Q: The target is the YpoC-like domain-containing protein from Bacillus benzoevorans, and the binder is an antibody Fv.

Target: MMKEQRITFFLDEWEKVKDELHGRFSKREQNDVPELMKKGIALFYEMIFWCNKGSVEFSREELEQLDLKPINAVERLSFITSRPSNYHSYVQLTELFIELEKIFSKEQIMKKASKP

Starting design: VH: DVQLQESGPSLVKPSQTLSLTCSVTGDSVEAFKWSWIRKFPGNRLEYMGYVFLLGVTSYNPSLKSRISITRDTSKNQYYLDLNSVTTEDTATYYCANLYRGYWGQGTLVTVSA VL: DIVLTQSPATLSVTPGNSVSLSCRASQSERAVYHWYQQKSHESPRLLIKFANQLASGIPSRFSGSGSGTDFTLSINSVETEDFGMYFCQQESLSTYTFGGGTKLEIK

The predicted pose of the binder on its target:
């Protein structure tokens, strides 16, 4: 219950950041893109740890050990973090959020089916 | 075992910059949101802002033009700079990790000519 | 941008009685809410997280409830160590906001 409410919060905050990033790339205005991408990356880290542990942690070793994560998340986040102004990084970050939401939703359905 | 300790001047003159340091032991400032909060005379709390992963910051809109929060991960410290202070900035300043419930002891900063 | 209004501003209670403290948000936004206690000469202490989860080490006489714009902190059978300030706090990614506080004092 509380994890689901918090995940919705992260997704709503990501939508705001994503909309700003879309506007910047559409207008070819690169000024704020690195800072907006850093906000999006930080938000993704918060969300993925909440999906798995209900807390915010930062460590590469901890990320690799998480059960609920997109395929190749460690490598993809490393790429995105090293190239925050790149349009491909923005696309990858968007895909990571979509994938993680799907993974979390599937896990919640499976938990409910196995409890009774 | 997580401890936070504020340090900095107790007296600052109007129009100067208030600069505080939070020293953290027992946890890393690279993870979590590390915040500054202040308590005014009369017991009102005001959230000032945080620094987080990748140096990402978020600031109270009322302070956005004057505030800067930064960190030094090698020293495991994070910092508050508040520009152009007035007597209305007189308060007890706390550093905190709100998710974990860790707070420093607080430091009173008086802004006076 | 949520404004949190706490009521009453001061609440006088005899130890052993139960009380409820109110926090009202100015907007029905999807934010999360926490409750803090601050006694004289101490730093704030987290009591309730996510509106209704008791924080670690907090006595079970404390509880939280509410949703939308209305949140309540309840203290069942107030003890002498419970007197002090109580703050609600809204959390979103971009900002955090504290309510004005309720002072709980001995009657």
């Amino acid at each position: 219950m509380m994890k689901e409410q918090r995940i919705t919060f992260f997704l709503d905050e990501w939508e705001k950041v994503k909309d700003e990033l879309h506007g910047r790339f559409s207008k070819r205005e690169q000024n704020d893109v690195p800072e907006l991408m850093k906000k999006g990356i930080a938000l993704f880290y918060e969300m993925i740890f909440w999906c798995n542990k209900g807390s915010v942690e930062f460590s590469r070793e901890e990320l690799e050990q998480l059960d609920l994560k997109p395929i190749n998340a460690v490598e993809r986040l490393s790429f995105i973090t090293s190239r925050p102004s790149n349009y491909h990084s923005y696309v990858q970050l968007t895909e990571l959020f979509i994938e993680l939401e799907k993974i979390f939703s599937k896990e919640q359905i499976m938990k409910k089916a196995s409890k009774p | 075992d997580v401890q936070l300790q504020e340090s900095g001047p107790s007296l600052v003159k109007p129009s100067q910059t208030l600069s505080l340091t939070c020293s953290v032991t027992g946890d890393s400032v690279e993870a979590f949101k590390w915040s500054w909060i202040r308590k005014f005379p009369g017991n009102r709390l005001e959230y000032m802002g945080y620094v987080f992963l990748l140096g990402v910051t978020s600031y109270n809109p009322s302070l956005k033009s004057r505030i800067s929060i930064t960190r030094d991960t090698s020293k495991n410290q994070y910092y508050l700079d508040l520009n152009s202070v007035t007597t209305e900035d007189t308060a007890t300043y706390y550093c905190a990790n709100l998710y974990r419930g860790y707070w420093g002891q607080g430091t009173l900063v008086t802004v006076s000519a | 941008d949520i404004v949190l209004t706490q009521s009453p501003a001061t609440l006088s209670v005899t130890p052993g009685n139960s009380v409820s403290l109110s926090c009202r948000a100015s907007q029905s936004e999807r934010a999360v809410y926490h409750w803090y206690q601050q006694k004289s000469h101490e730093s704030p202490r987290l009591l309730i997280k996510f509106a209704n989860q008791l924080a670690s080490g907090i006595p079970s006489r404390f509880s939280g409830s509410g949703s939308g714009t209305d949140f309540t902190l309840s203290i069942n059978s107030v003890e002498t160590e419970d007197f002090g300030m109580y703050f609600c706090q809204q959390e979103s990614l971009s900002t955090y906001t504290f309510g004005g506080g309720t002072k709980l004092e001995i009657k």

How does this design sit on the target?

A: All structures and outcomes here are computed predictions, with no binding measured. H: and L: mark the binder's heavy and light chains, target residues have no prefix, and numbering is sequential along each chain.

In CDR-H2, H:F52, H:L53, H:L54 and H:V56 lie against the target helix spanning K38 to E46, while H:K33 forms a salt bridge with E46. In the light chain, L:R30 pairs with D12, L:E91 pairs with R6, and L:F50 rests on M2 and W50.

Q: How does a variant with H:L54->E and H:V56->P compare with the start in affinity?

A: It is predicted to fall far short, so the start remains the running best. H:L54 lies against K38 and I41, and H:V56 against K38, K39 and A42. The variant cannot be placed reliably. Glutamate may suit this nonpolar packing poorly, and proline may distort the loop.

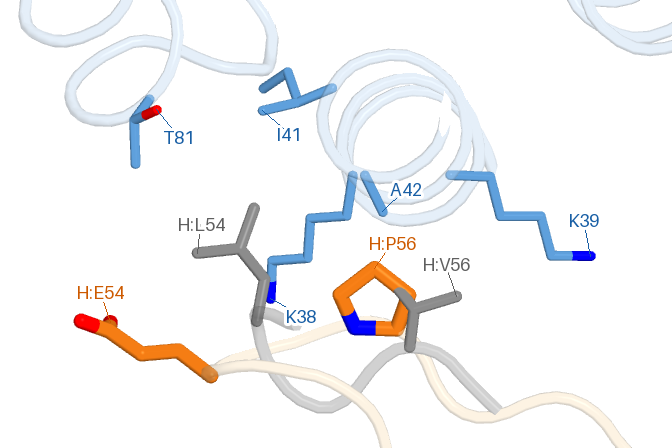
H:L54->E and H:V56->P overlaid on the earlier pose near K38, I41 and A42, with old side chains gray, new ones orange and target residues blue. These views use one predicted model apiece and draw its polar contacts as dashes; some don't hold up in repeat predictions, and the text doesn't count them.

Q: Do H:L53->V and H:L54->S leave the target bound more firmly?

A: No, much less firmly in the prediction. H:L53 normally reaches A42, Y45 and F58. No dependable pose emerges, but shortening both leucines plausibly removes much of the loop's hydrophobic contact.

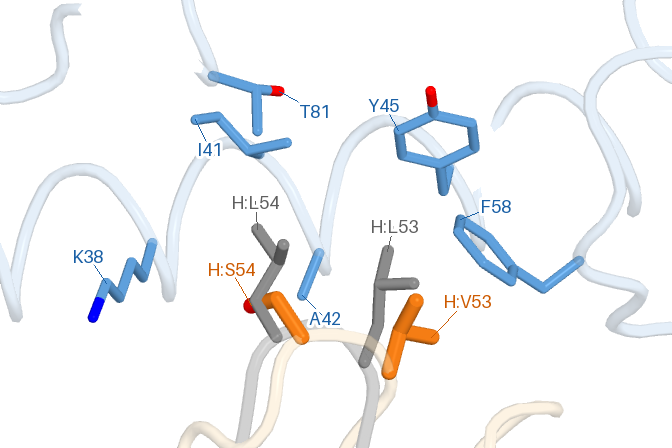
H:L53->V and H:L54->S overlaid on the earlier pose near K38, I41, Y45 and F58.

Q: True or false: L:R30->Y would outperform the running best.

A: False, the two are expected to tie, and arginine stays. This CDR-L1 position trades its salt bridge with D12 for packing against Q5 and F9, which may be an even exchange.

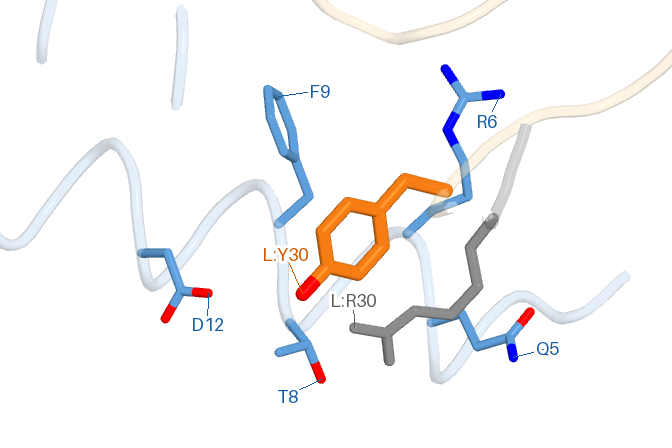
L:R30->Y near Q5, F9 and D12, with the old binder overlaid on the new pose.

Q: Does the variant with H:L54->Q and L:S92->T hold on more tightly?

A: Seemingly not; its modelled grip loosens greatly, and its placement is uncertain. L:S92, in CDR-L3, has no steady contact to lose, so suspicion falls on the polar glutamine replacing leucine beside I41, though neither swap is isolated.

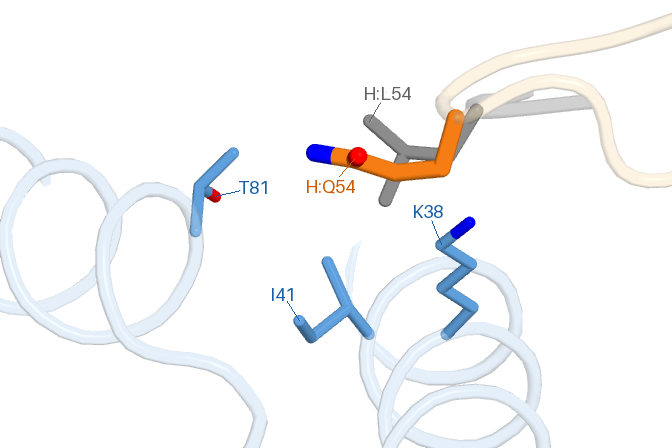
H:L54->Q beside K38, I41 and T81.

Q: With L:F50->V and L:S92->Y, is binding tightened or loosened?

A: Loosened, by the look of the prediction. There is no trustworthy pose to inspect. Valine in CDR-L2 may be too short to replace the ring against M2 and W50, or tyrosine may crowd CDR-L3.

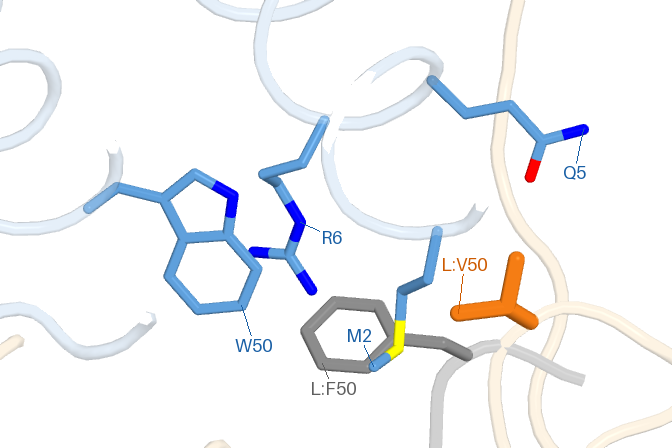
L:F50->V beside M2 and W50.

Q: How does H:L53->K alone compare with the running best?

A: Its predicted affinity is far lower, and the complex is no longer modelled with confidence. This single swap shows that the position matters. The surface formed by A42, Y45 and F58 is largely nonpolar, and probably cannot repay the cost of stripping water from a charged lysine.

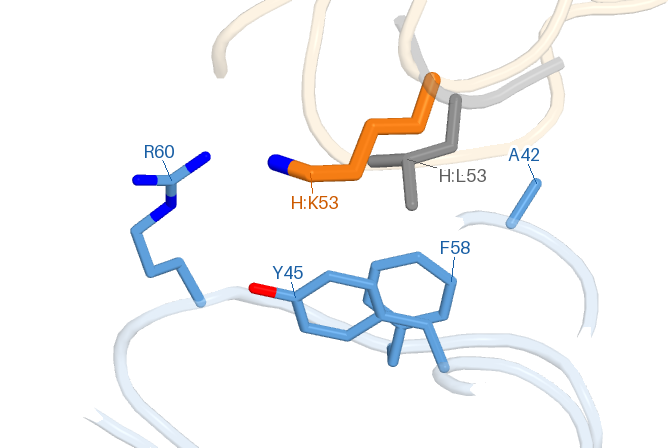
H:L53->K among A42, Y45, F58 and R60.

Q: I'm curious whether H:A31->R with L:R30->L binds the target more firmly.

A: No, about as firmly in the model, so neither is kept. In CDR-H1, alanine rests on F58, whereas arginine only grazes F58, S59 and E61. L:L30 gives up the D12 salt bridge and meets Q5. An unfavorable approach of H:K33 to R6 also disappears, so gains and losses may cancel.

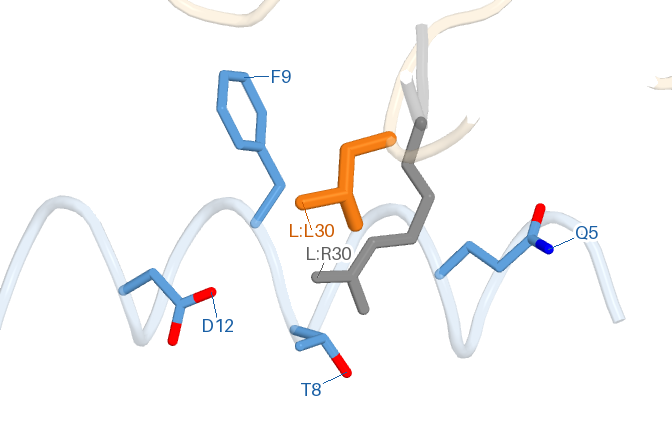
L:R30->L near Q5 and D12, with the old binder overlaid on the new pose.

Q: True or false: H:A31->P would bind better than the running best.

A: False, the prediction is a tie, and alanine stays. Proline rests on F58 much as alanine does, suggesting that either compact side chain fits. H:R100 gains contact with E57, without evident benefit.

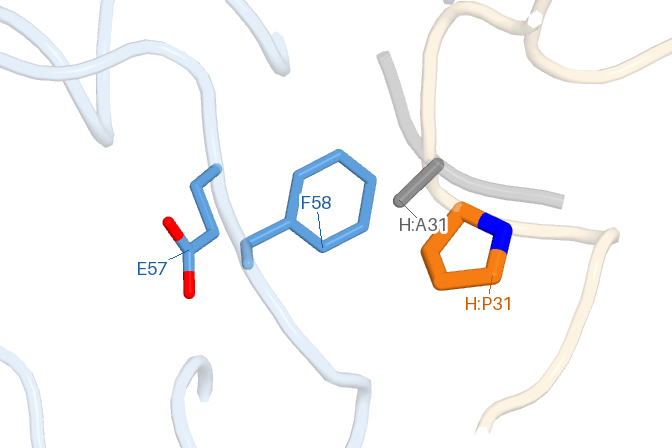
H:A31->P beside E57 and F58.

Q: Does the variant with H:L54->N and L:F50->E grip more tightly?

A: Seemingly not; its computed grip is far looser, with no reliable pose. Both swaps put polar groups where hydrophobic ones meet the target, at K38 and I41 and at M2 and W50. Either or both could be responsible.

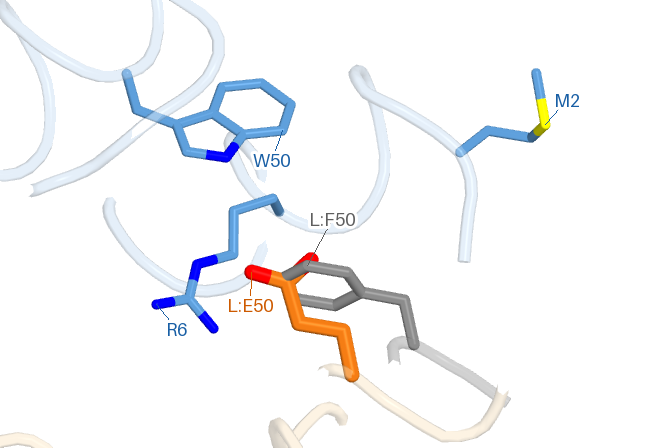
L:F50->E beside M2, R6 and W50.

Q: Does L:E91->D tighten or loosen binding?

A: It is predicted to tighten it, and this variant becomes the running best. The shorter acid in CDR-L3 keeps the salt bridge with R6. Meanwhile L:L93 leaves E13 and gains contact with R6, and H:K33 no longer sits close to that arginine. Aspartate may hold R6 where it packs better and meets less repulsion.

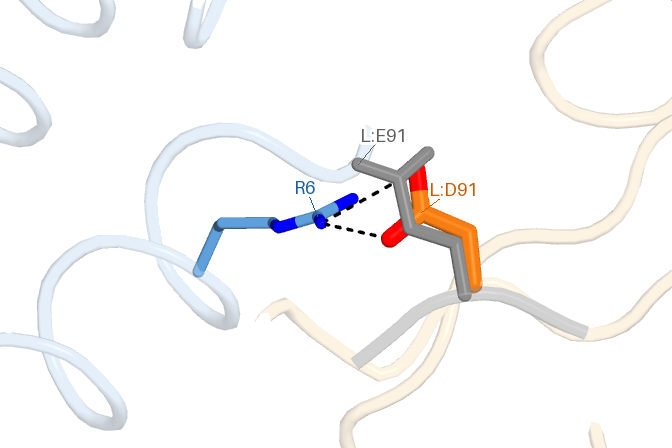
L:E91->D beside R6, with the old binder overlaid on the new pose.

Q: How does L:L93->G compare with this running best?

A: It matches it closely in predicted affinity and is not kept. Leucine lies against R6, F9 and F10, while glycine only brushes R6, F9 and E46, and H:L53 loses contact with F58. The contacts do not explain why this costs so little.

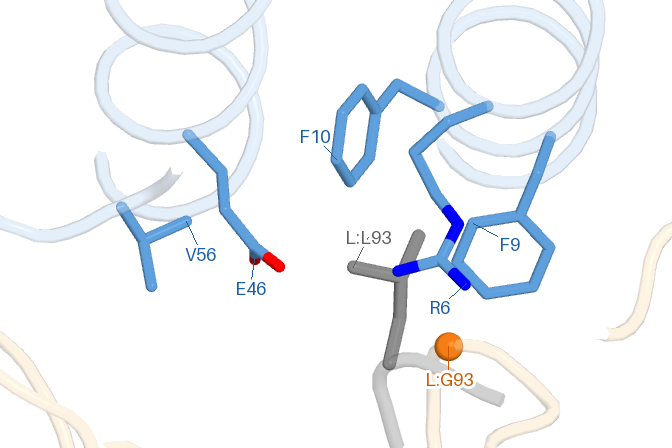
L:L93->G near R6, F9, F10 and E46.

Q: Do H:L54->E and H:N97->K leave the target more firmly bound?

A: No, far less firmly, according to the model, which finds no convincing placement. Glutamate again replaces the leucine against K38 and I41. H:N97, in CDR-H3, only skims E57 beforehand, and any attraction lysine offers that acid fails to rescue the pair.

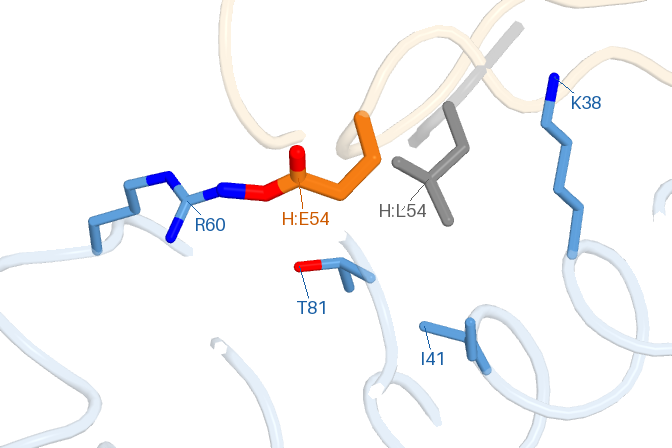
H:L54->E beside K38, I41, R60 and T81.

Q: True or false: H:A31->N with L:S92->A would outperform the running best.

A: True, it is expected to bind better, and both swaps carry forward. H:A31 by now only grazes F58 and S59, whereas asparagine settles against S59. L:S92 lightly touches R6 and F9, and alanine just F9. H:L53 also regains contact with A42. A polar side chain may suit the loop at S59, but the credit cannot be divided.

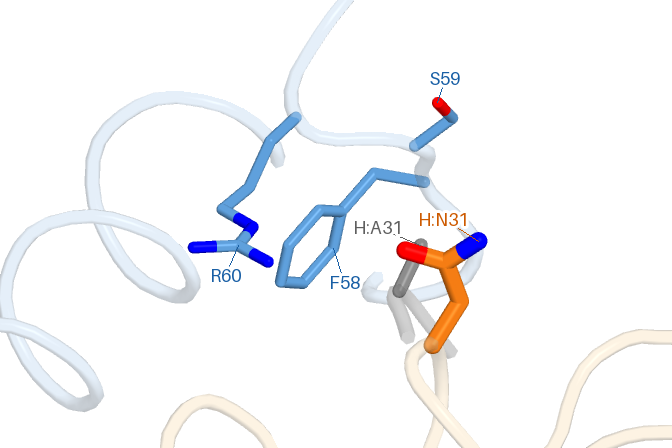
H:A31->N beside F58, S59 and R60.

Q: Does the variant with L:V32->T and L:L93->R hold on more tightly?

A: Seemingly not; its predicted grip loosens. L:V32, in CDR-L1, sits against M2 and R6, which threonine scarcely reaches. L:R93 keeps F9 but exchanges R6 and F10 for E13, bringing its positive charge near K16. Lost packing and repulsion may outweigh a new hydrogen bond from H:N31 to the R60 backbone.

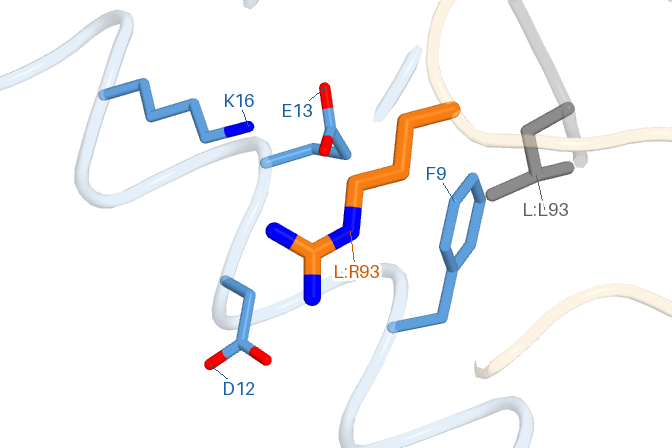
L:L93->R near F9, E13 and K16, with the old binder overlaid on the new pose.

Q: With L:V32->L and L:L93->G, is binding tightened or loosened?

A: Tightened, the model suggests, and this becomes the running best. L:L32 keeps M2 and R6 and extends to W50, while L:G93 only brushes R6 and F9. Elsewhere, H:N31 bonds to the R60 backbone, H:Y99 meets S55, and L:R30 leaves F9. Since the glycine swap alone makes little difference in an earlier design, the longer hydrophobic reach of L:L32 is the likelier cause.

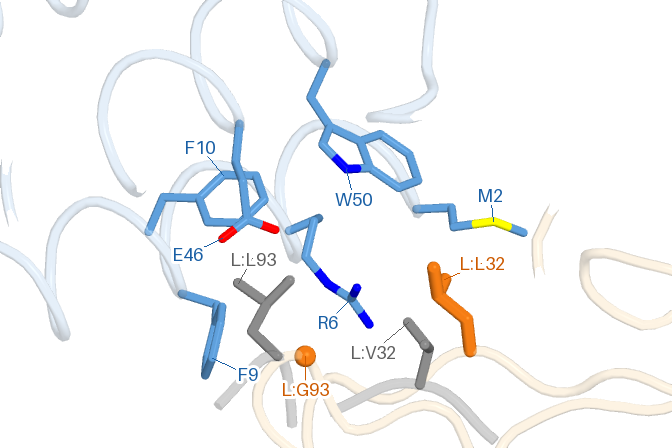
L:V32->L and L:L93->G near M2, R6, F9 and W50.

Q: How does L:E29->K with L:A31->G compare in affinity?

A: It is predicted to match the running best, which stays. Both swaps lie at the fringe of the interface in CDR-L1. Neither L:E29 nor its replacement makes steady contact, and glycine skims R6 as alanine does. H:Y99 loses S55 at no apparent cost.

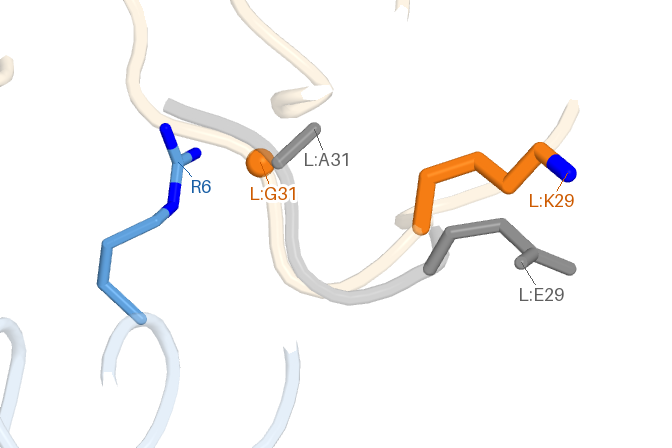
L:A31->G and L:E29->K, shown with R6.

Q: Would H:F32->G and L:R30->Y leave the target bound more firmly?

A: No, about as firmly in the prediction, so neither is adopted. H:F32 covers E57, F58 and S59, whereas glycine hardly reaches F58, and H:N31 loses its bond to R60. L:Y30 replaces arginine's Q5 contact and D12 salt bridge with packing against T8 and F9, a hydrogen bond to D12 and a backbone hydrogen bond with R6. Light-chain gains may offset heavy-chain losses.

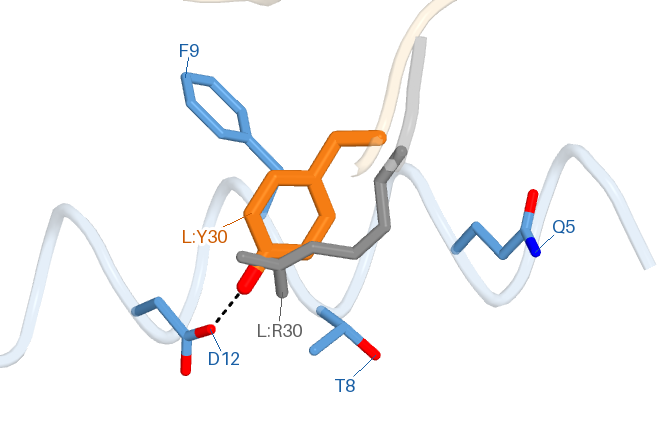
L:R30->Y beside Q5, T8, F9 and D12.

Q: Which design is best overall?

A: The one carrying H:A31->N, L:V32->L, L:E91->D, L:S92->A and L:L93->G. It is predicted to bind far better than the start, with a confidently modelled interface.

Final design: VH: DVQLQESGPSLVKPSQTLSLTCSVTGDSVENFKWSWIRKFPGNRLEYMGYVFLLGVTSYNPSLKSRISITRDTSKNQYYLDLNSVTTEDTATYYCANLYRGYWGQGTLVTVSA VL: DIVLTQSPATLSVTPGNSVSLSCRASQSERALYHWYQQKSHESPRLLIKFANQLASGIPSRFSGSGSGTDFTLSINSVETEDFGMYFCQQDAGSTYTFGGGTKLEIK

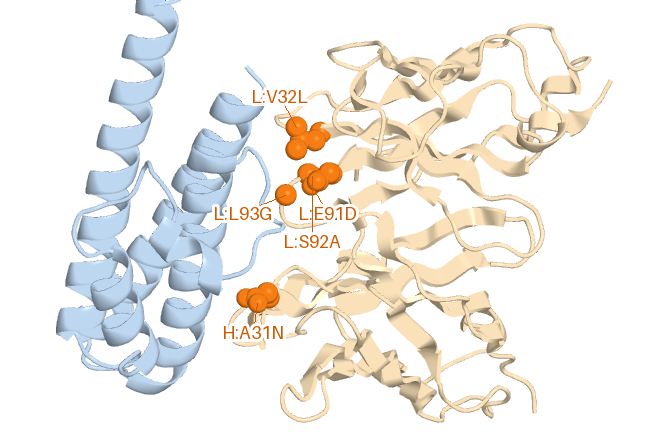
The final complex, with the target pale blue, the binder pale orange and side chains that differ from the start as orange spheres.

Q: What does this target want from a binder?

A: The predictions favor a hydrophobic CDR-H2 against the helix from K38 to E46, with H:L53 on Y45 and H:L54 on K38, I41 and T81, flanked by H:F52 and H:V56. They also favor nonpolar bulk against M2 and W50, supplied by L:L32 and L:F50, and a short acid, L:D91, facing R6.

Around these, the best model pairs H:K33 with E46, H:E30 with R60 and L:R30 with D12, while the polar H:N31 forms hydrogen bonds to E61 and the R60 backbone. L:R30 appears replaceable, and small residues suffice at L:A92 and L:G93.

The predictions argue most directly against lysine in place of H:L53. Every variant that makes H:L54 polar or removes the L:F50 ring also fares worse, as does the one placing arginine near K16, although each of those carries a second swap.